# Nanobody variants against a DUF3841 domain-containing protein

Target, a DUF3841 domain-containing protein from Bacillota: MGSNRSGSEQSGNEKNRNEKVTLWTRQPVSSLEQIKKDGVYRTKKQYIEEYFEDIAPYFLNLYSWFTEQASKIVPKPDGVEFPVWCSISEEYMLRPIEGTVVYVLEVKENEIVYFDSFKWDLVLNHLYIPKDEEDLKQYQEELEQKGFKDSFSFIEGKYAAAYPWERKRVMDSWVRIFEIDEWHPMKVQANIWEIREEQIREVIPYQP

Starting nanobody, numbered sequentially along the chain: EVQLVESGGGLVQAGGSLRLSCVASGIIIEYRPIAWYRQPPGNERDWVATIFRGLISYADSVKGRFTVSRDNAKNTLYLQMNSLEPEDTATYYCWDIMRDIWGQGTLVTVSS

Structure prediction before any mutation:
Amino acid sequence: MGSNRSGSEQSGNEKNRNEKVTLWTRQPVSSLEQIKKDGVYRTKKQYIEEYFEDIAPYFLNLYSWFTEQASKIVPKPDGVEFPVWCSISEEYMLRPIEGTVVYVLEVKENEIVYFDSFKWDLVLNHLYIPKDEEDLKQYQEELEQKGFKDSFSFIEGKYAAAYPWERKRVMDSWVRIFEIDEWHPMKVQANIWEIREEQIREVIPYQP
Amino acid sequence: EVQLVESGGGLVQAGGSLRLSCVASGIIIEYRPIAWYRQPPGNERDWVATIFRGLISYADSVKGRFTVSRDNAKNTLYLQMNSLEPEDTATYYCWDIMRDIWGQGTLVTVSS
């Protein structure tokens, strides 16, 4: 739940097999009670539904897609249905707001699936993720020739049944969210499957 | 740099109407889920409505009285508020949900 913010890469960050990194994630204040009771917090469907109300099915579908794809990179525990997204930088973390806290976590890097949040914005909009600028230009020309503004309608619009190849092409491109072109802390986000009590270094409360 | 700027607030009599604007820069407003929230004096912020492309959702308390619309050419979101009641008095904010960016707000006062 919640929007993702990119942040600065942690200093001294090496990709060795045992290294831990610091992550920041804003979560509902109710997560504190869940961790106290169960020792672990996982995103619930209910939180997403409360956050998005009537438009929640749209986001639930895409979050489920993300969960399925990311689980192929780092296996998820049984029973996890939705991601926990974190900032990789304190500078760009989401600030606490009323009803939330921010966890400062120490997490083993092999438990993290990194993704490009700007590319994720394209997925949220059912848009094609280009491989590079040349591919983008070519794709835009193809859309223009077909008379379309963008690919949104191919996925869930009235044209979804009429353009199955275009739909597949667009959806196949979405795994590029896991291809990090630039490790900029505003772009890169971290996915973890749960927050375990032993990972928590600090809890930053909302202070009005 | 992303900015959201609300305007159009003011004093209006009960039963009246007002249209708020939220002008976006640094983003394409059509491609972002944007919410209207309001904060009554001395209270927490309350959700009013959300719009994302062709999807719109309203809080029960405003359904039938408030309408959200978007002008993509002006990169602007509107909140048309009709049949205003004193309970609608609040500072109204627009919010980029995914980037957690809030405008500064615009005050609406509904007199009885």
């Amino acid at each position: 739940m919640g929007s993702n913010r990119s942040g600065s890469e942690q200093s001294g960050n090496e990709k060795n097999r045992n290294e831990k990194v610091t992550l920041w994630t804003r979560q509902p204040v109710s997560s504190l009670e869940q961790i106290k009771k169960d020792g672990v917090y996982r995103t619930k469907k209910q939180y997403i539904e409360e956050y998005f109300e009537d438009i929640a099915p749209y986001f639930l579908n895409l979050y489920s897609w993300f969960t399925e794809q990311a689980s192929k990179i780092v296996p998820k525990p049984d029973g996890v249905e939705f991601p926990v997204w974190c900032s990789i930088s304190e500078e760009y973390m989401l600030r606490p707001i009323e009803g939330t806290v921010v966890y400062v976590l120490e997490v083993k890097e092999n438990e993290i699936v990194y993704f490009d949040s700007f590319k994720w914005d394209l997925v949220l909009n059912h848009l094609y993720i280009p491989k590079d600028e040349e591919d983008l230009k070519q794709y835009q020309e193809e859309l223009e020739q077909k008379g379309f503004k963008d690919s949104f309608s191919f996925i869930e619009g009235k044209y979804a049944a009429a353009y199955p190849w275009e739909r597949k092409r667009v959806m196949d491109s979405w795994v590029r969210i896991f291809e990090i072109d630039e490790w900029h802390p505003m772009k890169v986000q971290a996915n973890i499957w749960e927050i375990r009590e032993e990972q928590i270094r600090e809890v930053i409360p909302y202070q009005p | 740099e992303v900015q959201l700027v609300e305007s159009g607030g003011g004093l209006v009599q009960a039963g009246g109407s007002l249209r708020l604007s939220c002008v976006a820069s640094g983003i394409i407003i059509e491609y972002r889920p944007i919410a209207w929230y309001r904060q009554p004096p001395g209270n927490e912020r309350d959700w009013v409505a959300t719009i994302f492309r062709g999807l719109i959702s309203y809080a029960d308390s405003v359904k039938g009285r408030f309408t959200v619309s978007r002008d993509n050419a002006k990169n602007t979101l509107y909140l048309q508020m009709n049949s205003l009641e004193p309970e609608d008095t609040a500072t109204y904010y627009c919010w980029d949900i995914m980037r957690d960016i809030w405008g500064q707000g615009t005050l609406v006062t509904v007199s009885s």

All structures and binding effects described here were computed rather than measured.

## M98→F

The binder bearing M98→F in CDR3 was predicted to engage the target more tightly than the starting design. Methionine had packed against the target's helical F52 and L124. Phenylalanine kept both and reached target F59, so a rigid aromatic ring probably filled this hydrophobic patch better. Although binder I97 lost its backbone hydrogen bond to target Y51, the substitution was carried forward.

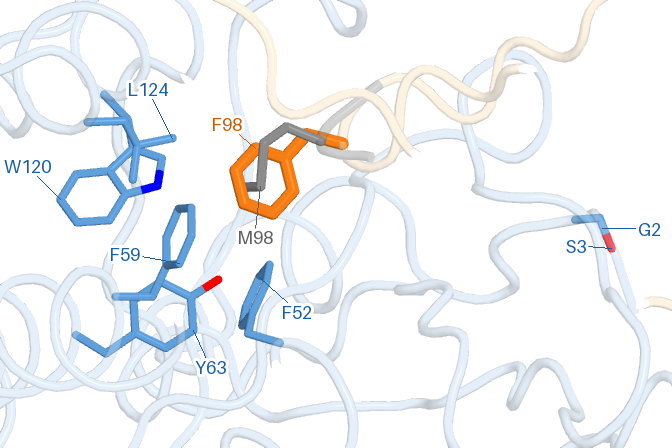
M98→F near target F52, F59 and L124, with the old side chain gray, the new one orange and target residues blue. The close-ups each come from a single predicted structure, whose polar contacts are dashed; the text counts only contacts that most of the models share.

## D100→W

According to the prediction, D100→W in CDR3 made the binder far worse at holding the target. The aspartate's salt bridge to target R26 gave way to packing against target R26, I97 and T100. The bulky indole may have fitted poorly here despite those contacts, and it was dropped.

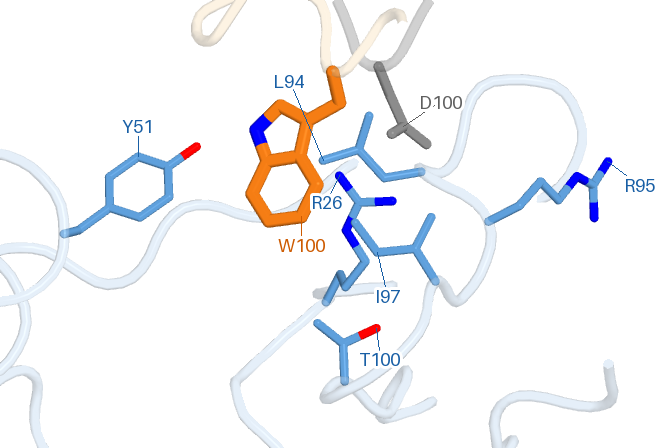
D100→W beside target R26, I97 and T100.

## S57→G/I97→K

The S57→G/I97→K variant showed better predicted binding and became the best design so far. In CDR2, glycine gave up the serine's hydrogen bond and packing with target D54. In CDR3, isoleucine had only packed on target Y51, whereas lysine also hydrogen-bonded with it, packed on target F52 and formed a salt bridge with target E53. A long, positively tipped side chain suits aromatic rings next to an acid, but neither substitution was tested alone.

Elsewhere, binder Y37 and T50 gained hydrogen bonds to target E53, and binder R53 gained one to the backbone of target N125. Binder F98 lost its packing on target F52.

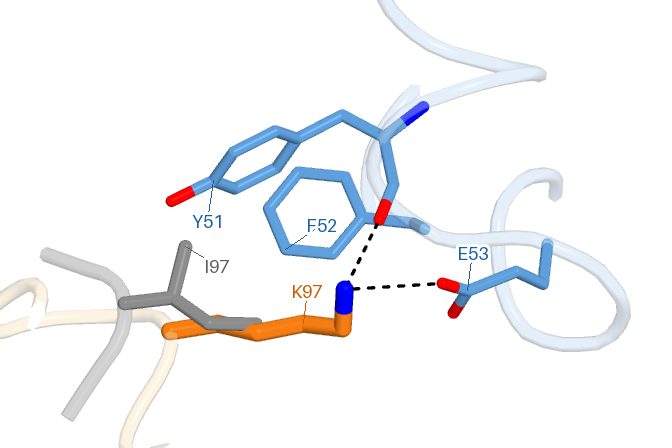
I97→K beside target Y51, F52 and E53.

## E30→T

When E30→T was made in CDR1, predicted binding went down sharply, and the substitution was discarded. Both side chains only grazed target N125, so the local contacts explained little, though binder R53 lost its hydrogen bond to that residue's backbone. In the starting model, E30 had formed a salt bridge with target K149, so losing the negative charge may have mattered.

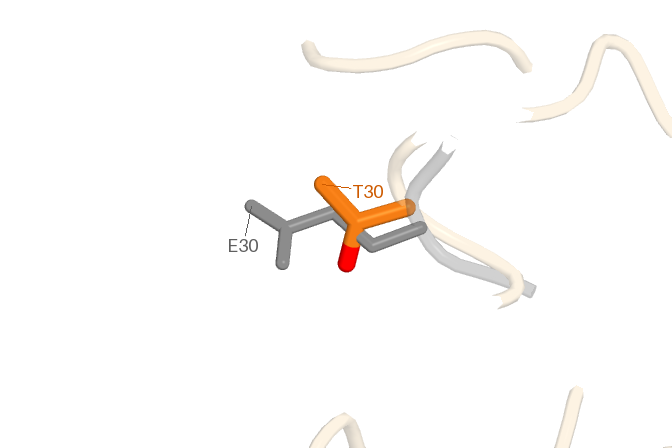
E30→T, with no target residue close enough to be drawn.

## F52→Y/F98→N

The F52→Y/F98→N variant was set against the best design so far, and its computed binding was far inferior. In CDR2, tyrosine kept the phenylalanine's packing on target Y58, F59 and N125, adding hydrogen bonds to N125 and the backbone of target L124. The small, polar N98 largely withdrew from target F59 and L124. That lost hydrophobic packing was a plausible cause, although the tyrosine could also have contributed. Neither substitution was kept.

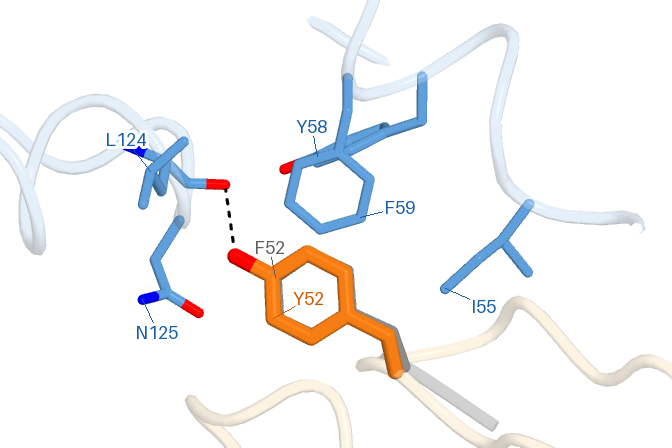
F52→Y among target Y58, F59, L124 and N125.

## Y31→K/F52→Y

The binder bearing Y31→K/F52→Y was predicted to engage the target much less tightly than the best design so far, and was set aside. In CDR1, K31 retained the tyrosine's backbone hydrogen bond and packing with target N125 and also reached target L127. Binder Y52 made the same extra hydrogen bonds as before. Binder R32 gained a salt bridge to target D121, while binder R53 lost its bond to the N125 backbone.

These contacts did not readily explain so large a drop. Both Y52 variants had fared badly, hinting that burying a hydroxyl cost more than its hydrogen bonds repaid, but each carried a second substitution.

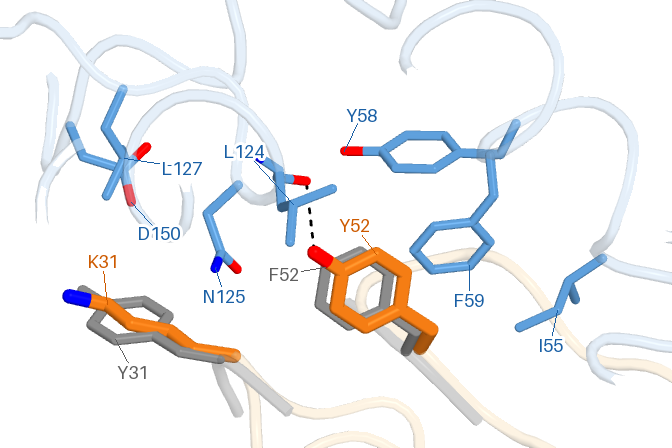
Y31→K/F52→Y near target Y58, F59, N125 and L127.

## F52→L

According to the prediction, F52→L left the binder far worse at holding the target, so phenylalanine stayed. Leucine still packed on target Y58 and F59 but no longer reached target N125, and binder R53 lost a hydrogen bond to N125 too. Hydrophobicity alone seemed insufficient: the flat ring probably bridged the target's aromatic pair and N125 while supporting the neighboring arginine.

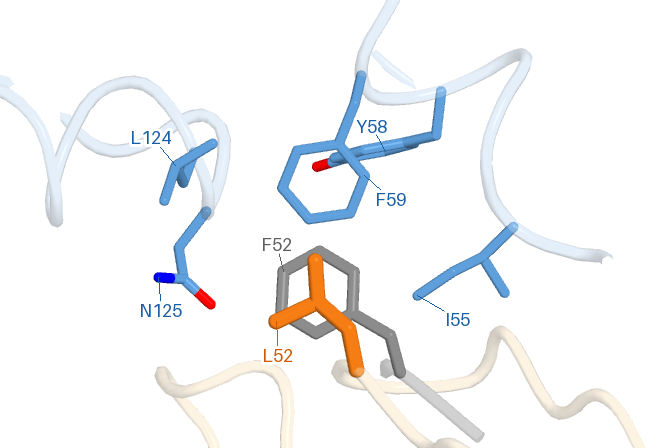
F52→L among target Y58, F59 and N125.

## D100→S

The D100→S variant showed essentially unchanged predicted binding and was not adopted. Serine replaced the salt bridge to target R26 with hydrogen bonds to target R26 and Y51. Taken with the tryptophan result, this suggested that size mattered more than charge at binder position 100.

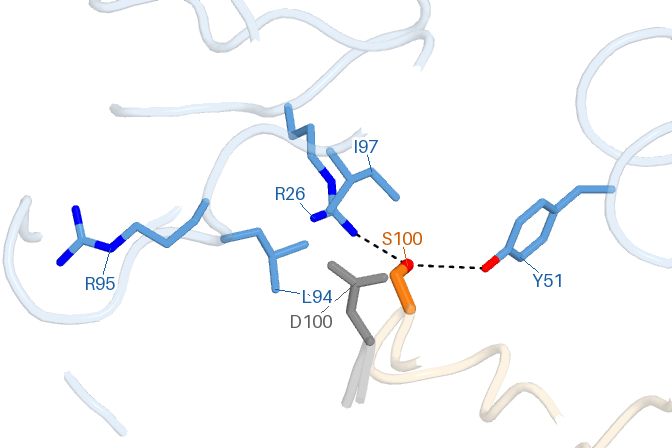
D100→S beside target R26 and Y51.

## Y31→D/F52→Q

With Y31→D/F52→Q in the binder, predicted binding fell steeply, and the pair was rejected. The complex could not be modelled with confidence, so no new contacts could be assigned. Both aromatic side chains that had packed on target N125 were replaced by polar ones, which plausibly undermined that part of the interface.

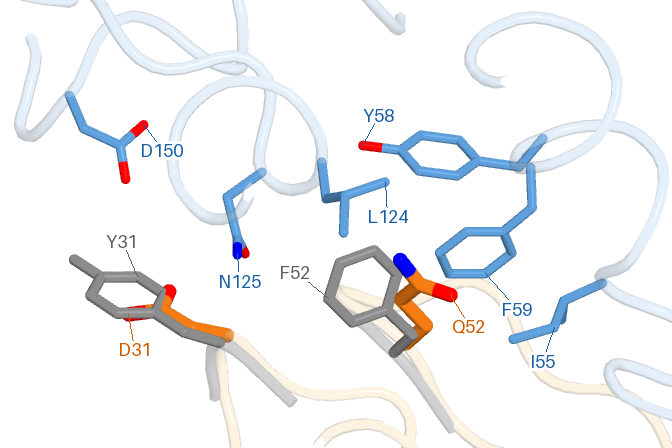
Y31→D/F52→Q laid onto the earlier design's pose, near target Y58, F59 and N125.

## F98→Y

Compared with the best design so far, the F98→Y variant was far inferior in computed binding and was not kept. Tyrosine retained the packing on target L124 but lost target F59. The added hydroxyl found no hydrogen-bond partner on the target and probably shifted the ring away from its hydrophobic seat.

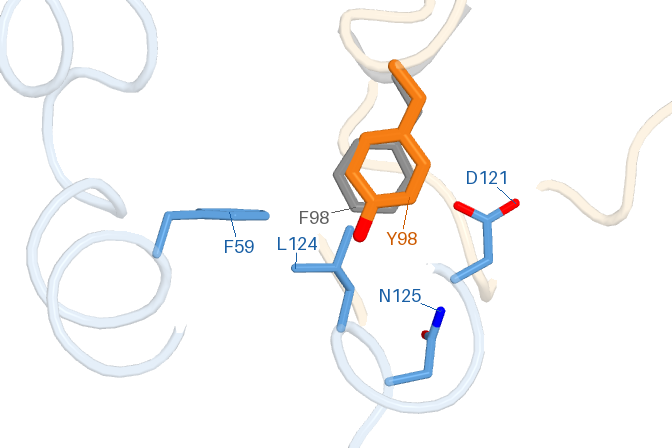
F98→Y near target F59 and L124.

## R99→G/D100→G

The binder bearing R99→G/D100→G in CDR3 was predicted to engage the target more tightly than the best design so far, and replaced it. R99 had been making only marginal contact with target F118 and D121, while D100 had held the salt bridge to target R26. Both glycines scarcely touched the target, but binder W95 gained a hydrogen bond to target Y51 and regained packing on target I97. Removing the side chains may have let the loop settle more favorably, though the two contributions could not be separated.

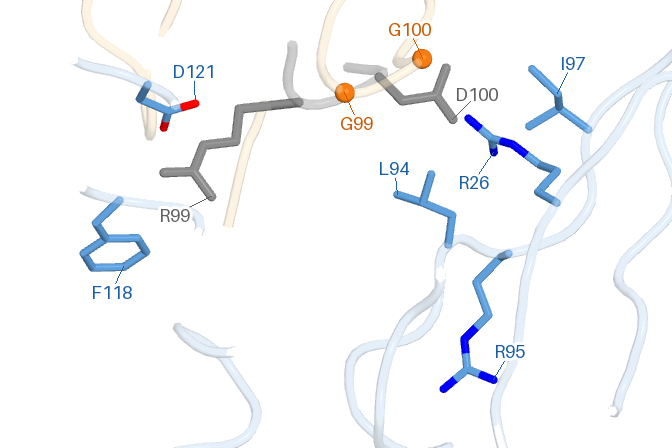
R99→G/D100→G near target R26, I97, F118 and D121.

## F98→W/G99→F

According to the prediction, F98→W/G99→F made the binder much worse at holding the target, and both were discarded. Tryptophan packed on target D121 and L124 but lost target F59, as tyrosine had. F99 added only a backbone hydrogen bond to target R26, where glycine had made little contact. Either ring may have been too bulky for its place.

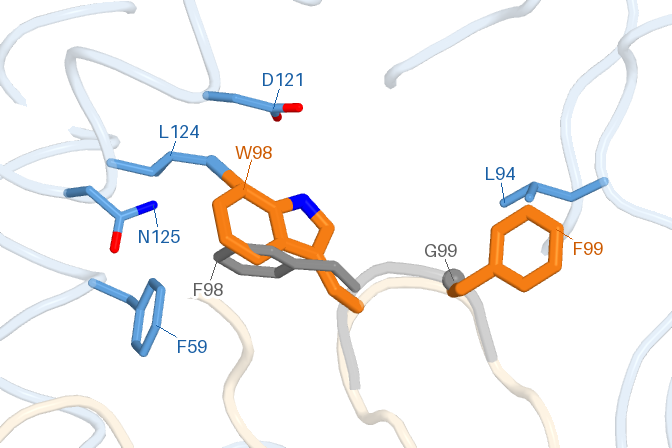
F98→W/G99→F near target F59, L94, D121 and L124.

## F52→W/R53→E

The F52→W/R53→E variant showed far poorer predicted binding and was dropped. Its placement on the target was too uncertain to read contacts from. In CDR2, R53 had hydrogen-bonded to target N125, formed a salt bridge with target D150 and packed on target F152. Glutamate would be expected to repel D150, and tryptophan may have crowded target Y58 and F59, but neither effect was isolated.

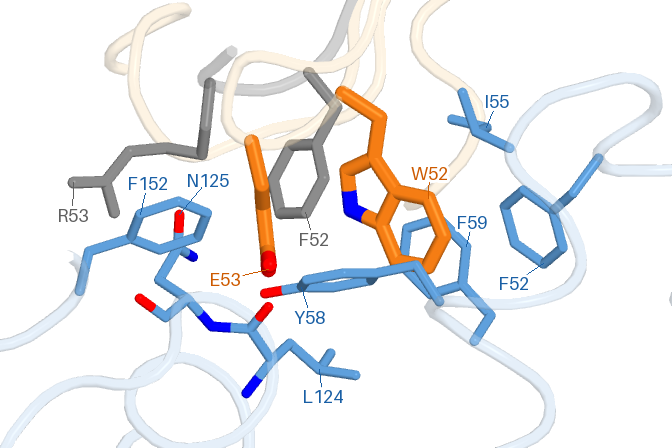
F52→W/R53→E laid onto the earlier design's pose, near target Y58, F59, N125 and F152.

## L55→I/G99→R

When L55→I/G99→R was introduced, predicted binding went down, so neither was retained. In CDR2, isoleucine packed on target I55 and Y58 just as leucine had. The restored R99, like glycine, merely brushed target R26 and L94, and binder R32 gained a salt bridge to target D121. The contacts did not explain the decline, which might have reflected isoleucine's different branching or the loss of glycine's flexibility.

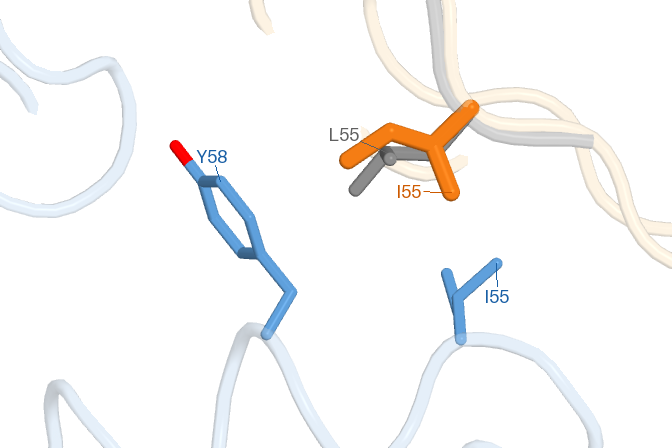
L55→I beside target I55 and Y58.

## Y31→A/G99→D

The Y31→A/G99→D variant was set against the best design so far, and its computed binding was inferior. Alanine preserved the backbone hydrogen bond to target N125 but lost the ring's packing, and binder R53 traded its bond to the N125 backbone for packing on that residue. D99 added a backbone hydrogen bond to target R26. Either the missing ring or a more constrained CDR3 could have been responsible, and the pair was left behind.

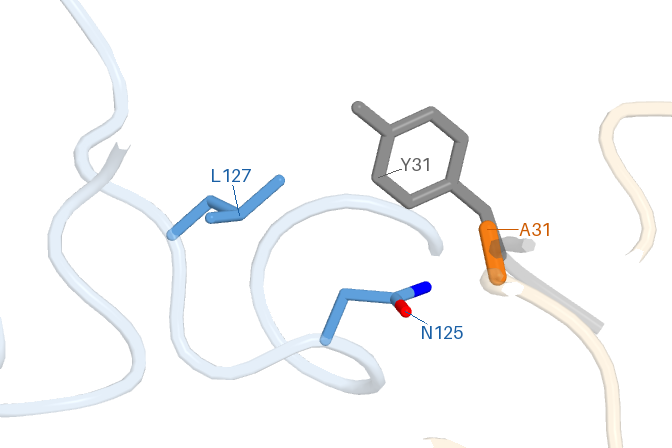
Y31→A beside target N125 and L127.

## L55→Y

The binder bearing L55→Y was predicted to engage the target less tightly than the best design so far, and leucine was kept. Tyrosine still packed on target Y58 and gained a hydrogen bond to target E156, but lost target I55. Framework W47 of the binder also lost its packing on target D54. The new polar contact apparently did not repay the lost packing.

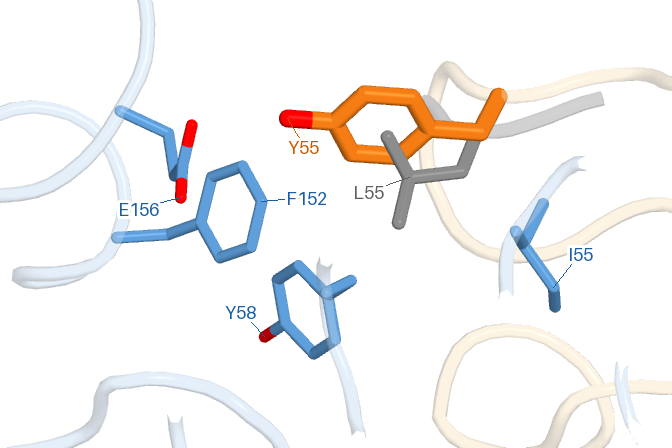
L55→Y near target I55, Y58 and E156.

## The best design overall

The best design carried S57→G/I97→K/M98→F/R99→G/D100→G. Its interface was modelled with confidence, and its predicted binding was far better than that of the starting nanobody.

Final sequence: EVQLVESGGGLVQAGGSLRLSCVASGIIIEYRPIAWYRQPPGNERDWVATIFRGLIGYADSVKGRFTVSRDNAKNTLYLQMNSLEPEDTATYYCWDKFGGIWGQGTLVTVSS

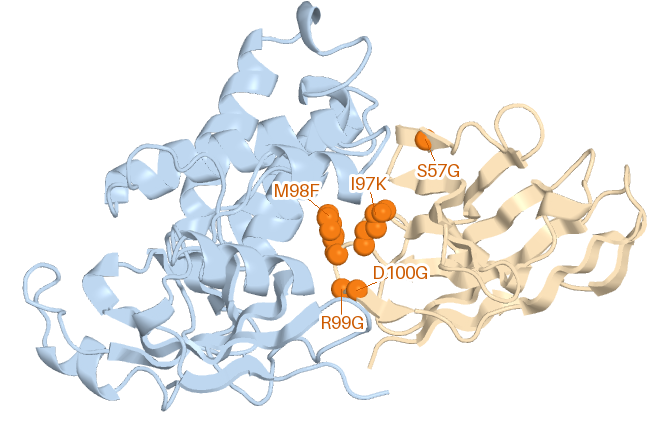
The whole final complex, with the target pale blue, the binder pale orange and side chains that differ from the start as orange spheres.

## What this target wants from a binder

The predictions favored phenylalanine at binder positions 52 and 98, against the helical surface formed by target Y58, F59, L124 and N125. Every replacement of either ring fared much worse, including F52→L and F98→Y on their own. Binder L55 extended this hydrophobic contact to target I55.

Around that core, the favored design placed binder Y31 and R53 on target N125, with R53 also pairing with target D150. Binder E30, which could not be swapped for threonine without a large predicted loss, formed a salt bridge with target K149 in the final model. Binder W95 and K97 engaged target Y51, and the lysine's charge complemented target E53.

At binder positions 99 and 100, the predictions favored a pair of glycines, and the salt bridge to target R26 appeared dispensable. They argued against bulk at position 100, against polar or differently sized side chains at 52 and 98, and against trading hydrophobic packing for an extra hydrogen bond.